An arginine on a strand of YbgC, an acyl-CoA thioester hydrolase from Shigella flexneri, sits among acidic side chains from a designed antibody Fv. It marks one edge of a site where charged residues surround small hydrophobic patches. Every structure and binding outcome described here is computed, not measured.

Target: MNTTLFRWPVRVYYEDTDAGGVVYHASYVAFYERARTEMLRHHHFSQQALMAERVAFVVRKMTVEYYAPARLDDMLEIQTEITSMRGTSLVFTQRIVNAENTLLNEAEVLVVCVDPLKMKPRALPKSIVAEFKQ

Starting antibody: VH: EVQLVQSGAEVKKPGASVKVSCKASGYEVEYDRIHWVRQAPGQGLEWIGGIILSNGVTVYRRKFQGRVTMTADTSTSTVYMELSSLRSEDTAVYYCARAEFRRPPDVWGQGTLVTVSS VL: DVQVTQSPSSLSASVGDRVTITCRSSQSVGLGDIDSDLSWYLHKPGKAPQLLIYEIDERYSGVPDRFSGSGSGTDFTLTISSLQPEDFATYYCMQRYNKLLTFGQGTKVEIK

A model of the two together, with the target as the first chain:
Amino acid sequence: MNTTLFRWPVRVYYEDTDAGGVVYHASYVAFYERARTEMLRHHHFSQQALMAERVAFVVRKMTVEYYAPARLDDMLEIQTEITSMRGTSLVFTQRIVNAENTLLNEAEVLVVCVDPLKMKPRALPKSIVAEFKQ
Amino acid sequence: EVQLVQSGAEVKKPGASVKVSCKASGYEVEYDRIHWVRQAPGQGLEWIGGIILSNGVTVYRRKFQGRVTMTADTSTSTVYMELSSLRSEDTAVYYCARAEFRRPPDVWGQGTLVTVSS
Amino acid sequence: DVQVTQSPSSLSASVGDRVTITCRSSQSVGLGDIDSDLSWYLHKPGKAPQLLIYEIDERYSGVPDRFSGSGSGTDFTLTISSLQPEDFATYYCMQRYNKLLTFGQGTKVEIK
């Protein structure tokens, strides 16, 4: 299954880079997290409201492919979709392109739905399944 | 609505090379993988390798490493697969197929017959 | 290297029969595993292969519901609940492990 592709803009700032103006490898992980958060918000699932209902998402595994560097002052587009849903987990497929539409980075992110008080897996909320199921 | 159109049939002698093209069209196809899969007469499907259209990053099955080269031309949305040092066992129909990142090939070209005859 | 083996290599069946094809892989496909995926294809002479099932049990768009996939770990099954005339073909399972694709050897389904 595939959802509608969600797009999120990110400007590269000094804080995201090494001394040479190249984005540090860990900064891409943060960009991906922001984009997933904003995708959920766009579909009316704020993280704060989910936490109040004892729902949180924890990254269990992430694979990242680094093809080419992003650089200081680049305008990036972080593209996100949900490509799998199983009982307690989601898989997000994400990529980062620059203004020239060059593919810089790709990731696949396995996320587990947990009860944040117990830190134990729980079923995906029916509302989330209904929103993203096709 | 991704579509893949391949170049026409080729007849080659042993020891030669062949270059098959695959033109892709469709929404955001530049970020997809184009895989190459062949089928020799009486045989099953065999994966050769793949390439990302937008950046030319490749992966090859070990069996073909050293004989296969895949390239991409982003201006025409075309991928090429070149197989060198041809042998009669390379006679096959060669397919290109599109896959999204970490997904199976779902859109296939029409196939290109390559005949290697002495 | 991942090894993918299908069983049987061929079978004969009549229209209306239930057909079961199995696939065994040397590399496990875990629930929610992003490293690996298992798919099924249909292939007829002179035609391009057609994706039937992905993610073990997800039917590709436009595939009739008589086709179903199941399995876990290293053992997987394609089931055709009621064979139709257009279903006589060769079927392949295919495993993706990271960037590498491996096809099974195929199962030819022939008319009895």

Antibody residues carry HC or LC for the heavy or light chain, numbered sequentially along each. Residues without a chain label, like that arginine, R86, belong to the target. Each variant is built on and compared with the template, the best design so far.

Does HC Y31F/R103S with LC I34G improve binding? HC Y31 lies against R95, V97, N101 and L103, HC R103 hydrogen-bonds to N2, and LC I34 covers a patch around V91 and L110.

Prediction: No, it makes binding far worse. No reliable pose emerges, so contacts cannot show which replacement is responsible.

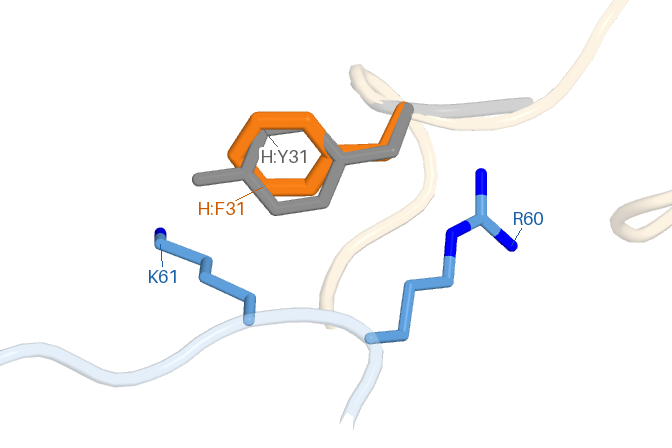
HC Y31F near target K61 and R60, with the old binder overlaid on the new pose, the old side chain gray, the new one orange and target residues blue. Only one of the repeated predictions is pictured each time, with dashes for its possible hydrogen bonds; the text follows the consensus of the predictions, so the two can differ.

Would HC E28W/F101Y with LC L31E hurt binding? HC E28 forms salt bridges with R7 and R95, HC F101 rests on T93, E106 and A107, and LC L31 leans on R86.

Prediction: Yes, badly. The tryptophan finds no lasting partner, the tyrosine keeps similar packing, and the glutamate only grazes R86 and G87. The lost salt bridges may contribute, though no replacement is isolated.

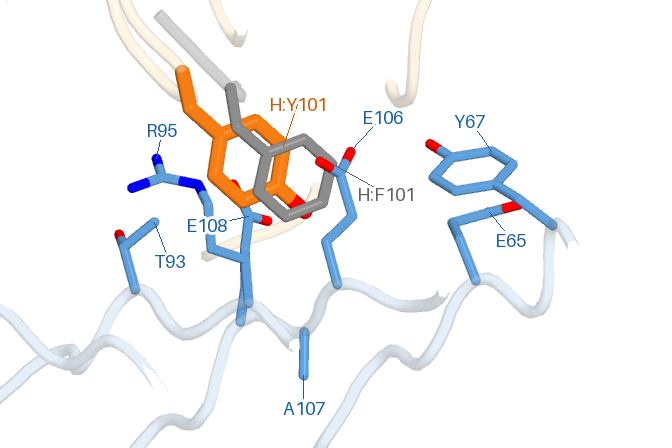
HC F101Y with target T93, E106, A107 and E108.

Say we engineer in HC S54W/F101Q/R102Y. HC S54 brushes L103, HC F101 covers T93, and HC R102 pairs with E65 and touches E108. Gain, loss, or no real change?

Prediction: A large loss. The antibody has no dependable placement. Removing both an aromatic contact and a charge pair from CDR-H3 is a plausible cause, as is the added bulk in CDR-H2.

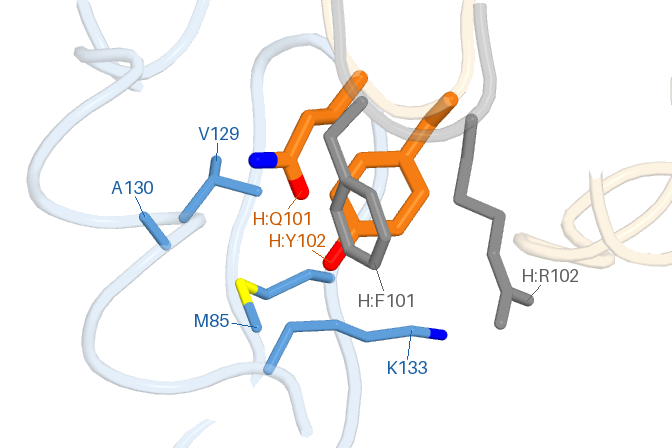
HC F101Q/R102Y with target M85, V129, A130 and K133, the old binder overlaid on the new pose.

Does HC A99G/R103G improve binding? HC A99 has no stable target contact, while HC R103 hydrogen-bonds to N2.

Prediction: No, binding gets worse. Neither glycine holds the target, and HC E28 loses its salt bridge with R95. Glycines may also make CDR-H3 more flexible.

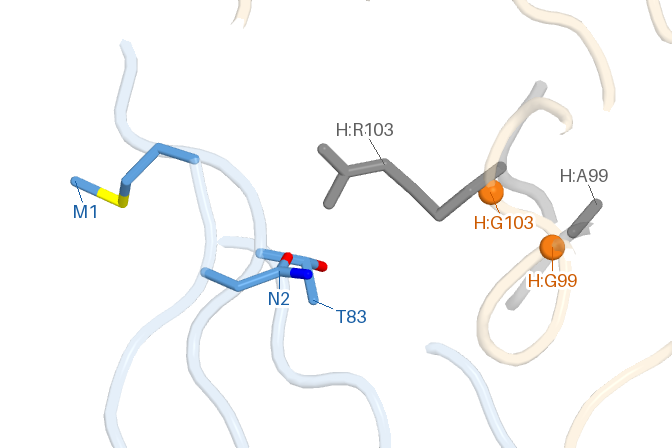
HC A99G/R103G with target M1, N2 and T83.

Would HC Y27D/R33M/R103Q hurt how the antibody sticks? HC Y27 hydrogen-bonds to R7, HC R33 to Y67 and HC R103 to N2, and HC R33 also pairs with E106.

Prediction: Yes, severely. No trustworthy pose remains, perhaps because several polar anchors change together.

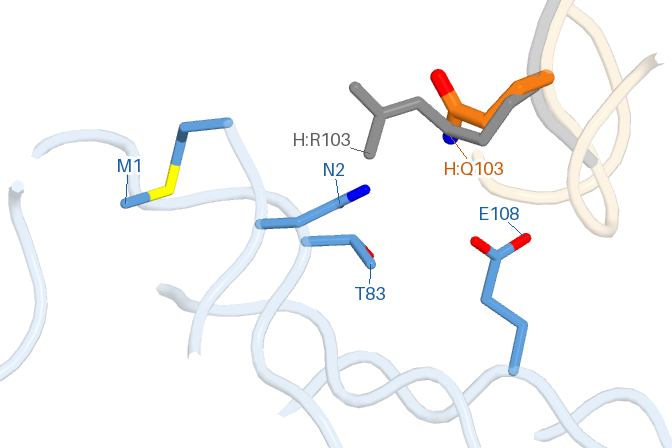
HC R103Q with target M1, N2, T83 and E108.

Say we introduce LC L31D, replacing the leucine that leans on R86. Gain, loss, or no real change?

Prediction: No real change, and the template stays. The aspartate keeps the packing and adds a salt bridge with R86, while HC E28 loses its own with R95. With LC E55 and LC D57 already engaging R86, another acid may add little.

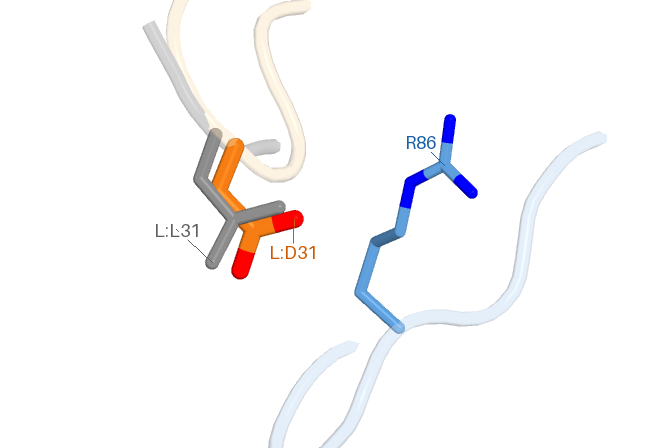
LC L31D beside target R86.

Does HC R103G alone, removing the side chain that bonds to N2, improve binding?

Prediction: No, binding is far worse, with no credible pose. This isolates the arginine as important, possibly for loop shape as well as contact. The contacts do not explain why the loss is milder alongside HC A99G.

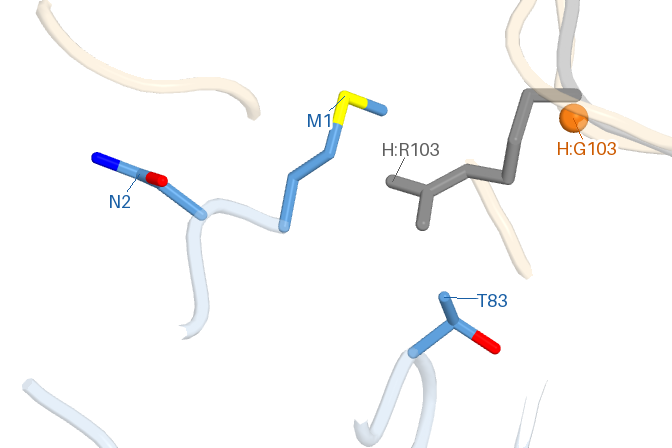
HC R103G with target M1, N2 and T83.

Would HC S54N hurt binding? This CDR-H2 serine only skims L103.

Prediction: No, it should help, and the variant becomes the template. The asparagine rests against L103 and hydrogen-bonds to the backbone of N101 and L103. Its amide probably reaches backbone groups that serine is too short to use.

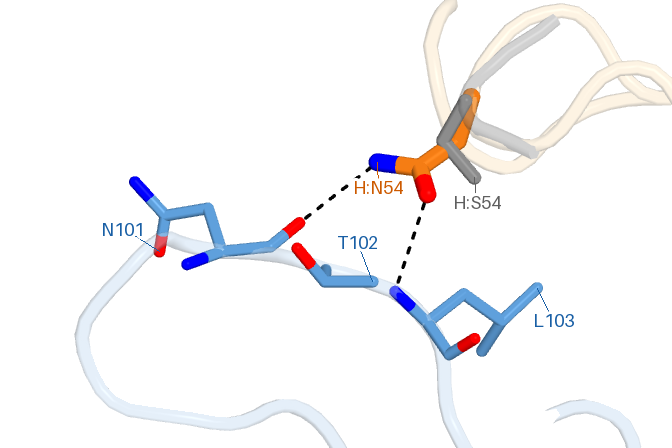
HC S54N with target N101, T102 and L103.

Say we put HC E28R/Y31F into CDR-H1. HC E28 pairs with R7 and R95, and HC Y31 lies on R95, V97 and L103. Gain, loss, or no real change?

Prediction: Gain, and both replacements join the template. The phenylalanine preserves the ring's packing. The arginine lies along L5, hydrogen-bonds to Q79 and forms a salt bridge with E81, which may outweigh the nearby positive charges of R7 and R95. The credit cannot be divided between the two.

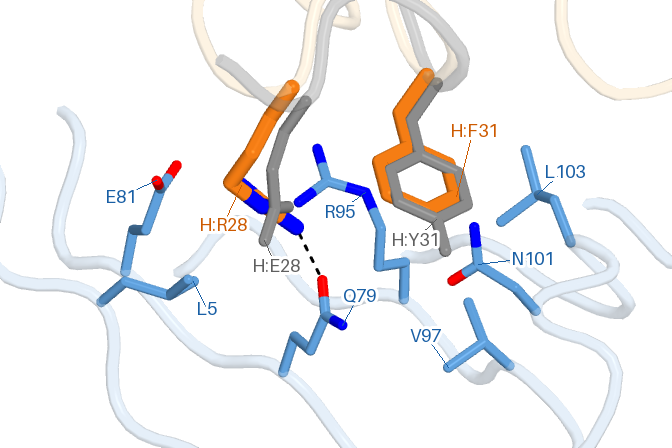
HC E28R/Y31F with target L5, Q79, E81, R95, V97 and L103.

Does HC E100K improve binding? In this template, the CDR-H3 glutamate makes no consistent target contact.

Prediction: No, it is roughly neutral and is not kept. The lysine finds no partner either, which probably explains why reversing the charge matters so little.

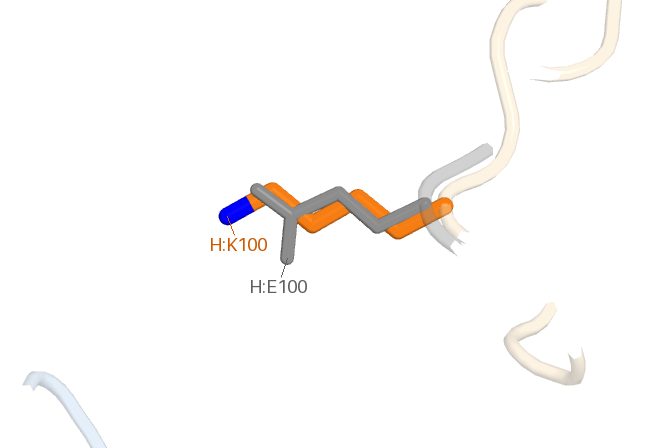
HC E100K, with no target residue close enough to draw.

Would HC R33Y/V57M with LC I34W hurt binding? HC R33 bonds to Y67 and E106, HC V57 touches Y67, and LC I34 nestles among K61, M62, T63, V91, E108 and L110.

Prediction: Yes, it should hurt. The tyrosine hardly reaches Y67 and cannot replace the E106 salt bridge, while the methionine still meets Y67. The tryptophan trades M62 and T63 for V109. Lost charge pairing or extra bulk could be responsible.

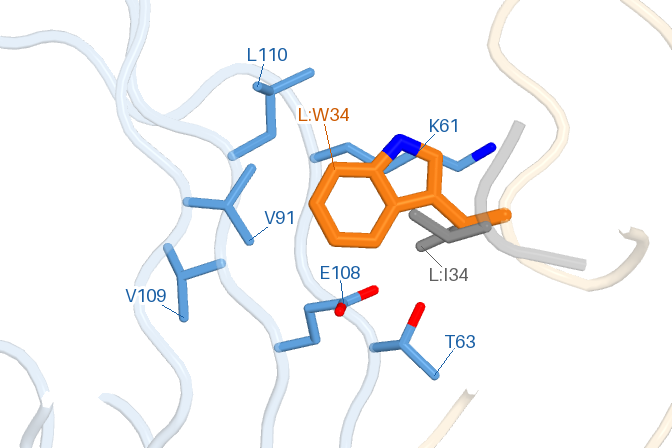
LC I34W with target K61, T63, V91, E108, V109 and L110, the old binder overlaid on the new pose.

Say we make HC T58A/E100K/P105L, at CDR-H2 and CDR-H3 positions with no firm target contact. Gain, loss, or no real change?

Prediction: A slight gain, and all three enter the template. The lysine just brushes N2 and E81, and the others remain unengaged. Contacts do not explain the gain. Since HC E100K alone is neutral, a subtle effect of the other replacements on loop shape is possible.

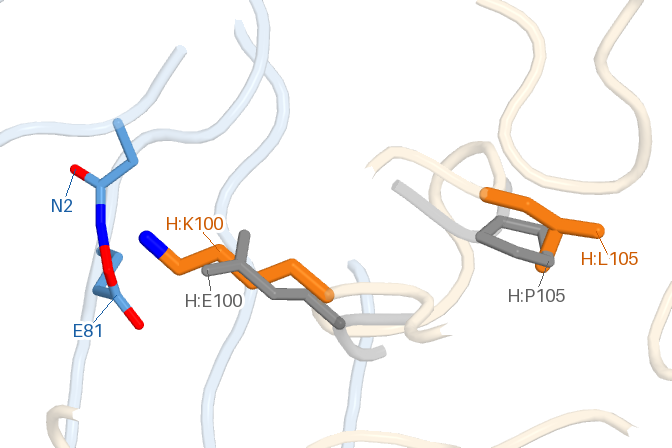
HC E100K/P105L with target N2 and E81.

Does HC R28I improve binding? The arginine lies along L5 and hydrogen-bonds to Q79, close to R7 and R95.

Prediction: No, it makes binding slightly worse. Isoleucine keeps the L5 contact but drops the Q79 bond, and HC R102 loses its pairing with E65. Relief from like charges apparently does not quite compensate.

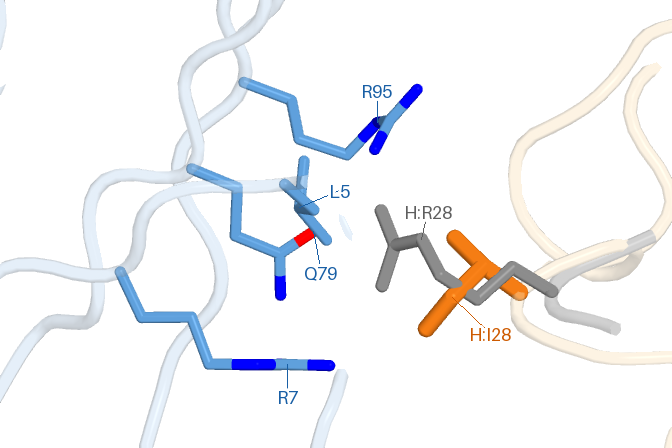
HC R28I with target L5, R7, Q79 and R95.

Would HC R102N with LC G32W weaken the grip? HC R102 hydrogen-bonds to T63 and pairs with E65 and E108, while LC G32 skims R86, V91 and L110.

Prediction: Yes, it should. The tryptophan settles against R86 and L110, but the asparagine only grazes E108. A short, neutral side chain probably serves this acidic patch poorly, although the tryptophan may share the blame.

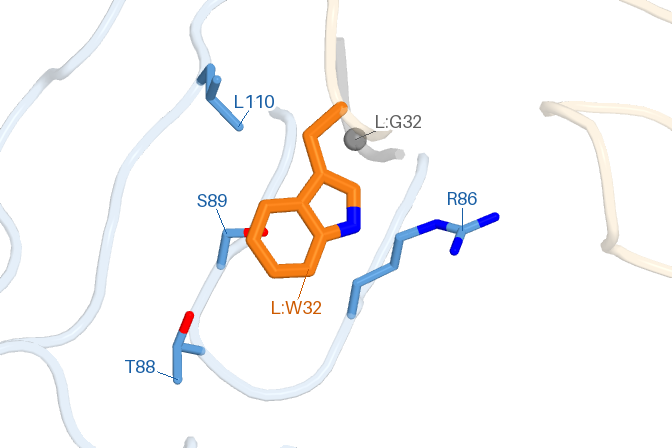
LC G32W with target R86, T88, S89 and L110.

Say we build HC N55W/R103T. HC N55 lightly touches Y67 and L103, and HC R103 now lies against T83, bonding to its side chain and backbone. Gain, loss, or no real change?

Prediction: A large loss. The tryptophan spreads across Q79, R95, V97, N101 and L103, but the threonine holds nothing and the antibody shifts, pulling HC R28 off L5 and Q79. The new packing seems not to repay the lost anchors.

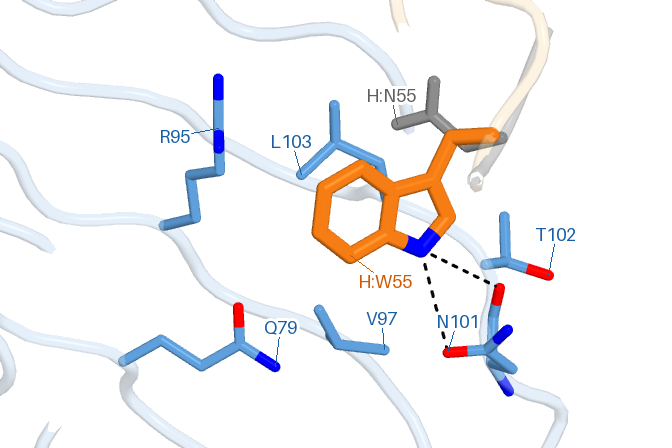
HC N55W with target Q79, R95, V97, N101 and L103, the old binder overlaid on the new pose.

Does LC G32S/I34G improve binding? In CDR-L1, LC G32 sits at the edge of the V91 and L110 patch that LC I34 covers.

Prediction: No, it is roughly neutral, and the template stays. Both new residues make only glancing contact near K61, and HC R33 and HC F101 lose contacts too. Fresh contacts from HC N54 to T102 and HC N55 to L103 may compensate, but the tolerance is not fully explained.

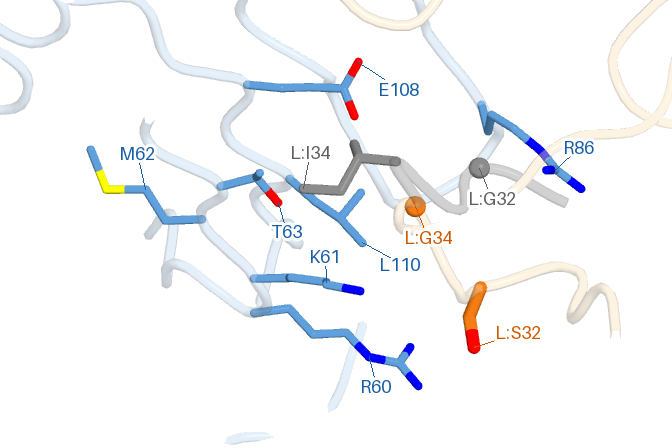
LC G32S/I34G with target R60, K61, T63, R86 and L110.

Would HC R28M/R103Y hurt binding? HC R28 engages L5 and Q79, and HC R103 holds T83.

Prediction: Yes, it is expected to hurt. The methionine keeps only L5. The tyrosine lies on M1 and T83 and retains the backbone bond, but not the bond to the T83 side chain. HC R102 also lets go of E65, so packing appears to be a poor exchange for these polar contacts.

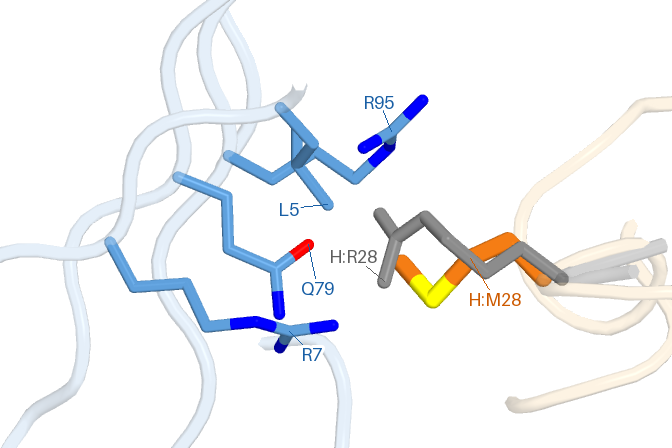
HC R28M with target L5, R7, Q79 and R95.

The best design overall carries HC E28R/Y31F/S54N/T58A/E100K/P105L with an unchanged light chain, and it is predicted to bind far better than the start.

Final antibody: VH: EVQLVQSGAEVKKPGASVKVSCKASGYRVEFDRIHWVRQAPGQGLEWIGGIILNNGVAVYRRKFQGRVTMTADTSTSTVYMELSSLRSEDTAVYYCARAKFRRPLDVWGQGTLVTVSS VL: DVQVTQSPSSLSASVGDRVTITCRSSQSVGLGDIDSDLSWYLHKPGKAPQLLIYEIDERYSGVPDRFSGSGSGTDFTLTISSLQPEDFATYYCMQRYNKLLTFGQGTKVEIK

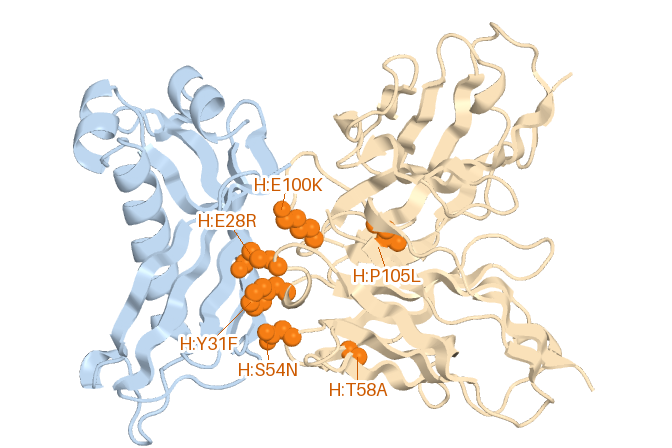
The whole final complex, with the target pale blue, the binder pale orange and side chains that differ from the start as orange spheres.

For this target, the predictions favor polar side chains that reach specific partners. The clearest cases are asparagine at HC 54, bonding to the backbone of N101 and L103, and arginine at HC 103, holding T83. Every variant that replaces that arginine fares worse. Arginine also has a slight edge over isoleucine at HC 28, where it both covers L5 and bonds to Q79.

The rest of the modelled interface combines packing with matched charges, though these positions are not tested singly. Aromatic rings at HC 31 and HC 101 cover the V97 and L103 patch and T93, respectively. HC R33, HC R102 and LC K99 meet the acidic group of E65, E106 and E108, while LC D35 faces K61 and LC E55, LC D57 and LC E58 surround R86.

The predictions argue against shortening the CDR-H3 arginines or adding bulk merely to gain contact: every variant with a new tryptophan loses ground, although each carries other replacements too. Another acid near R86 brings no clear benefit, and even the broad packing of LC I34 can go in one combination at little predicted cost. What they favor most is keeping the heavy chain's arginine anchors while adding well-placed hydrogen bonds to the target's loop backbone.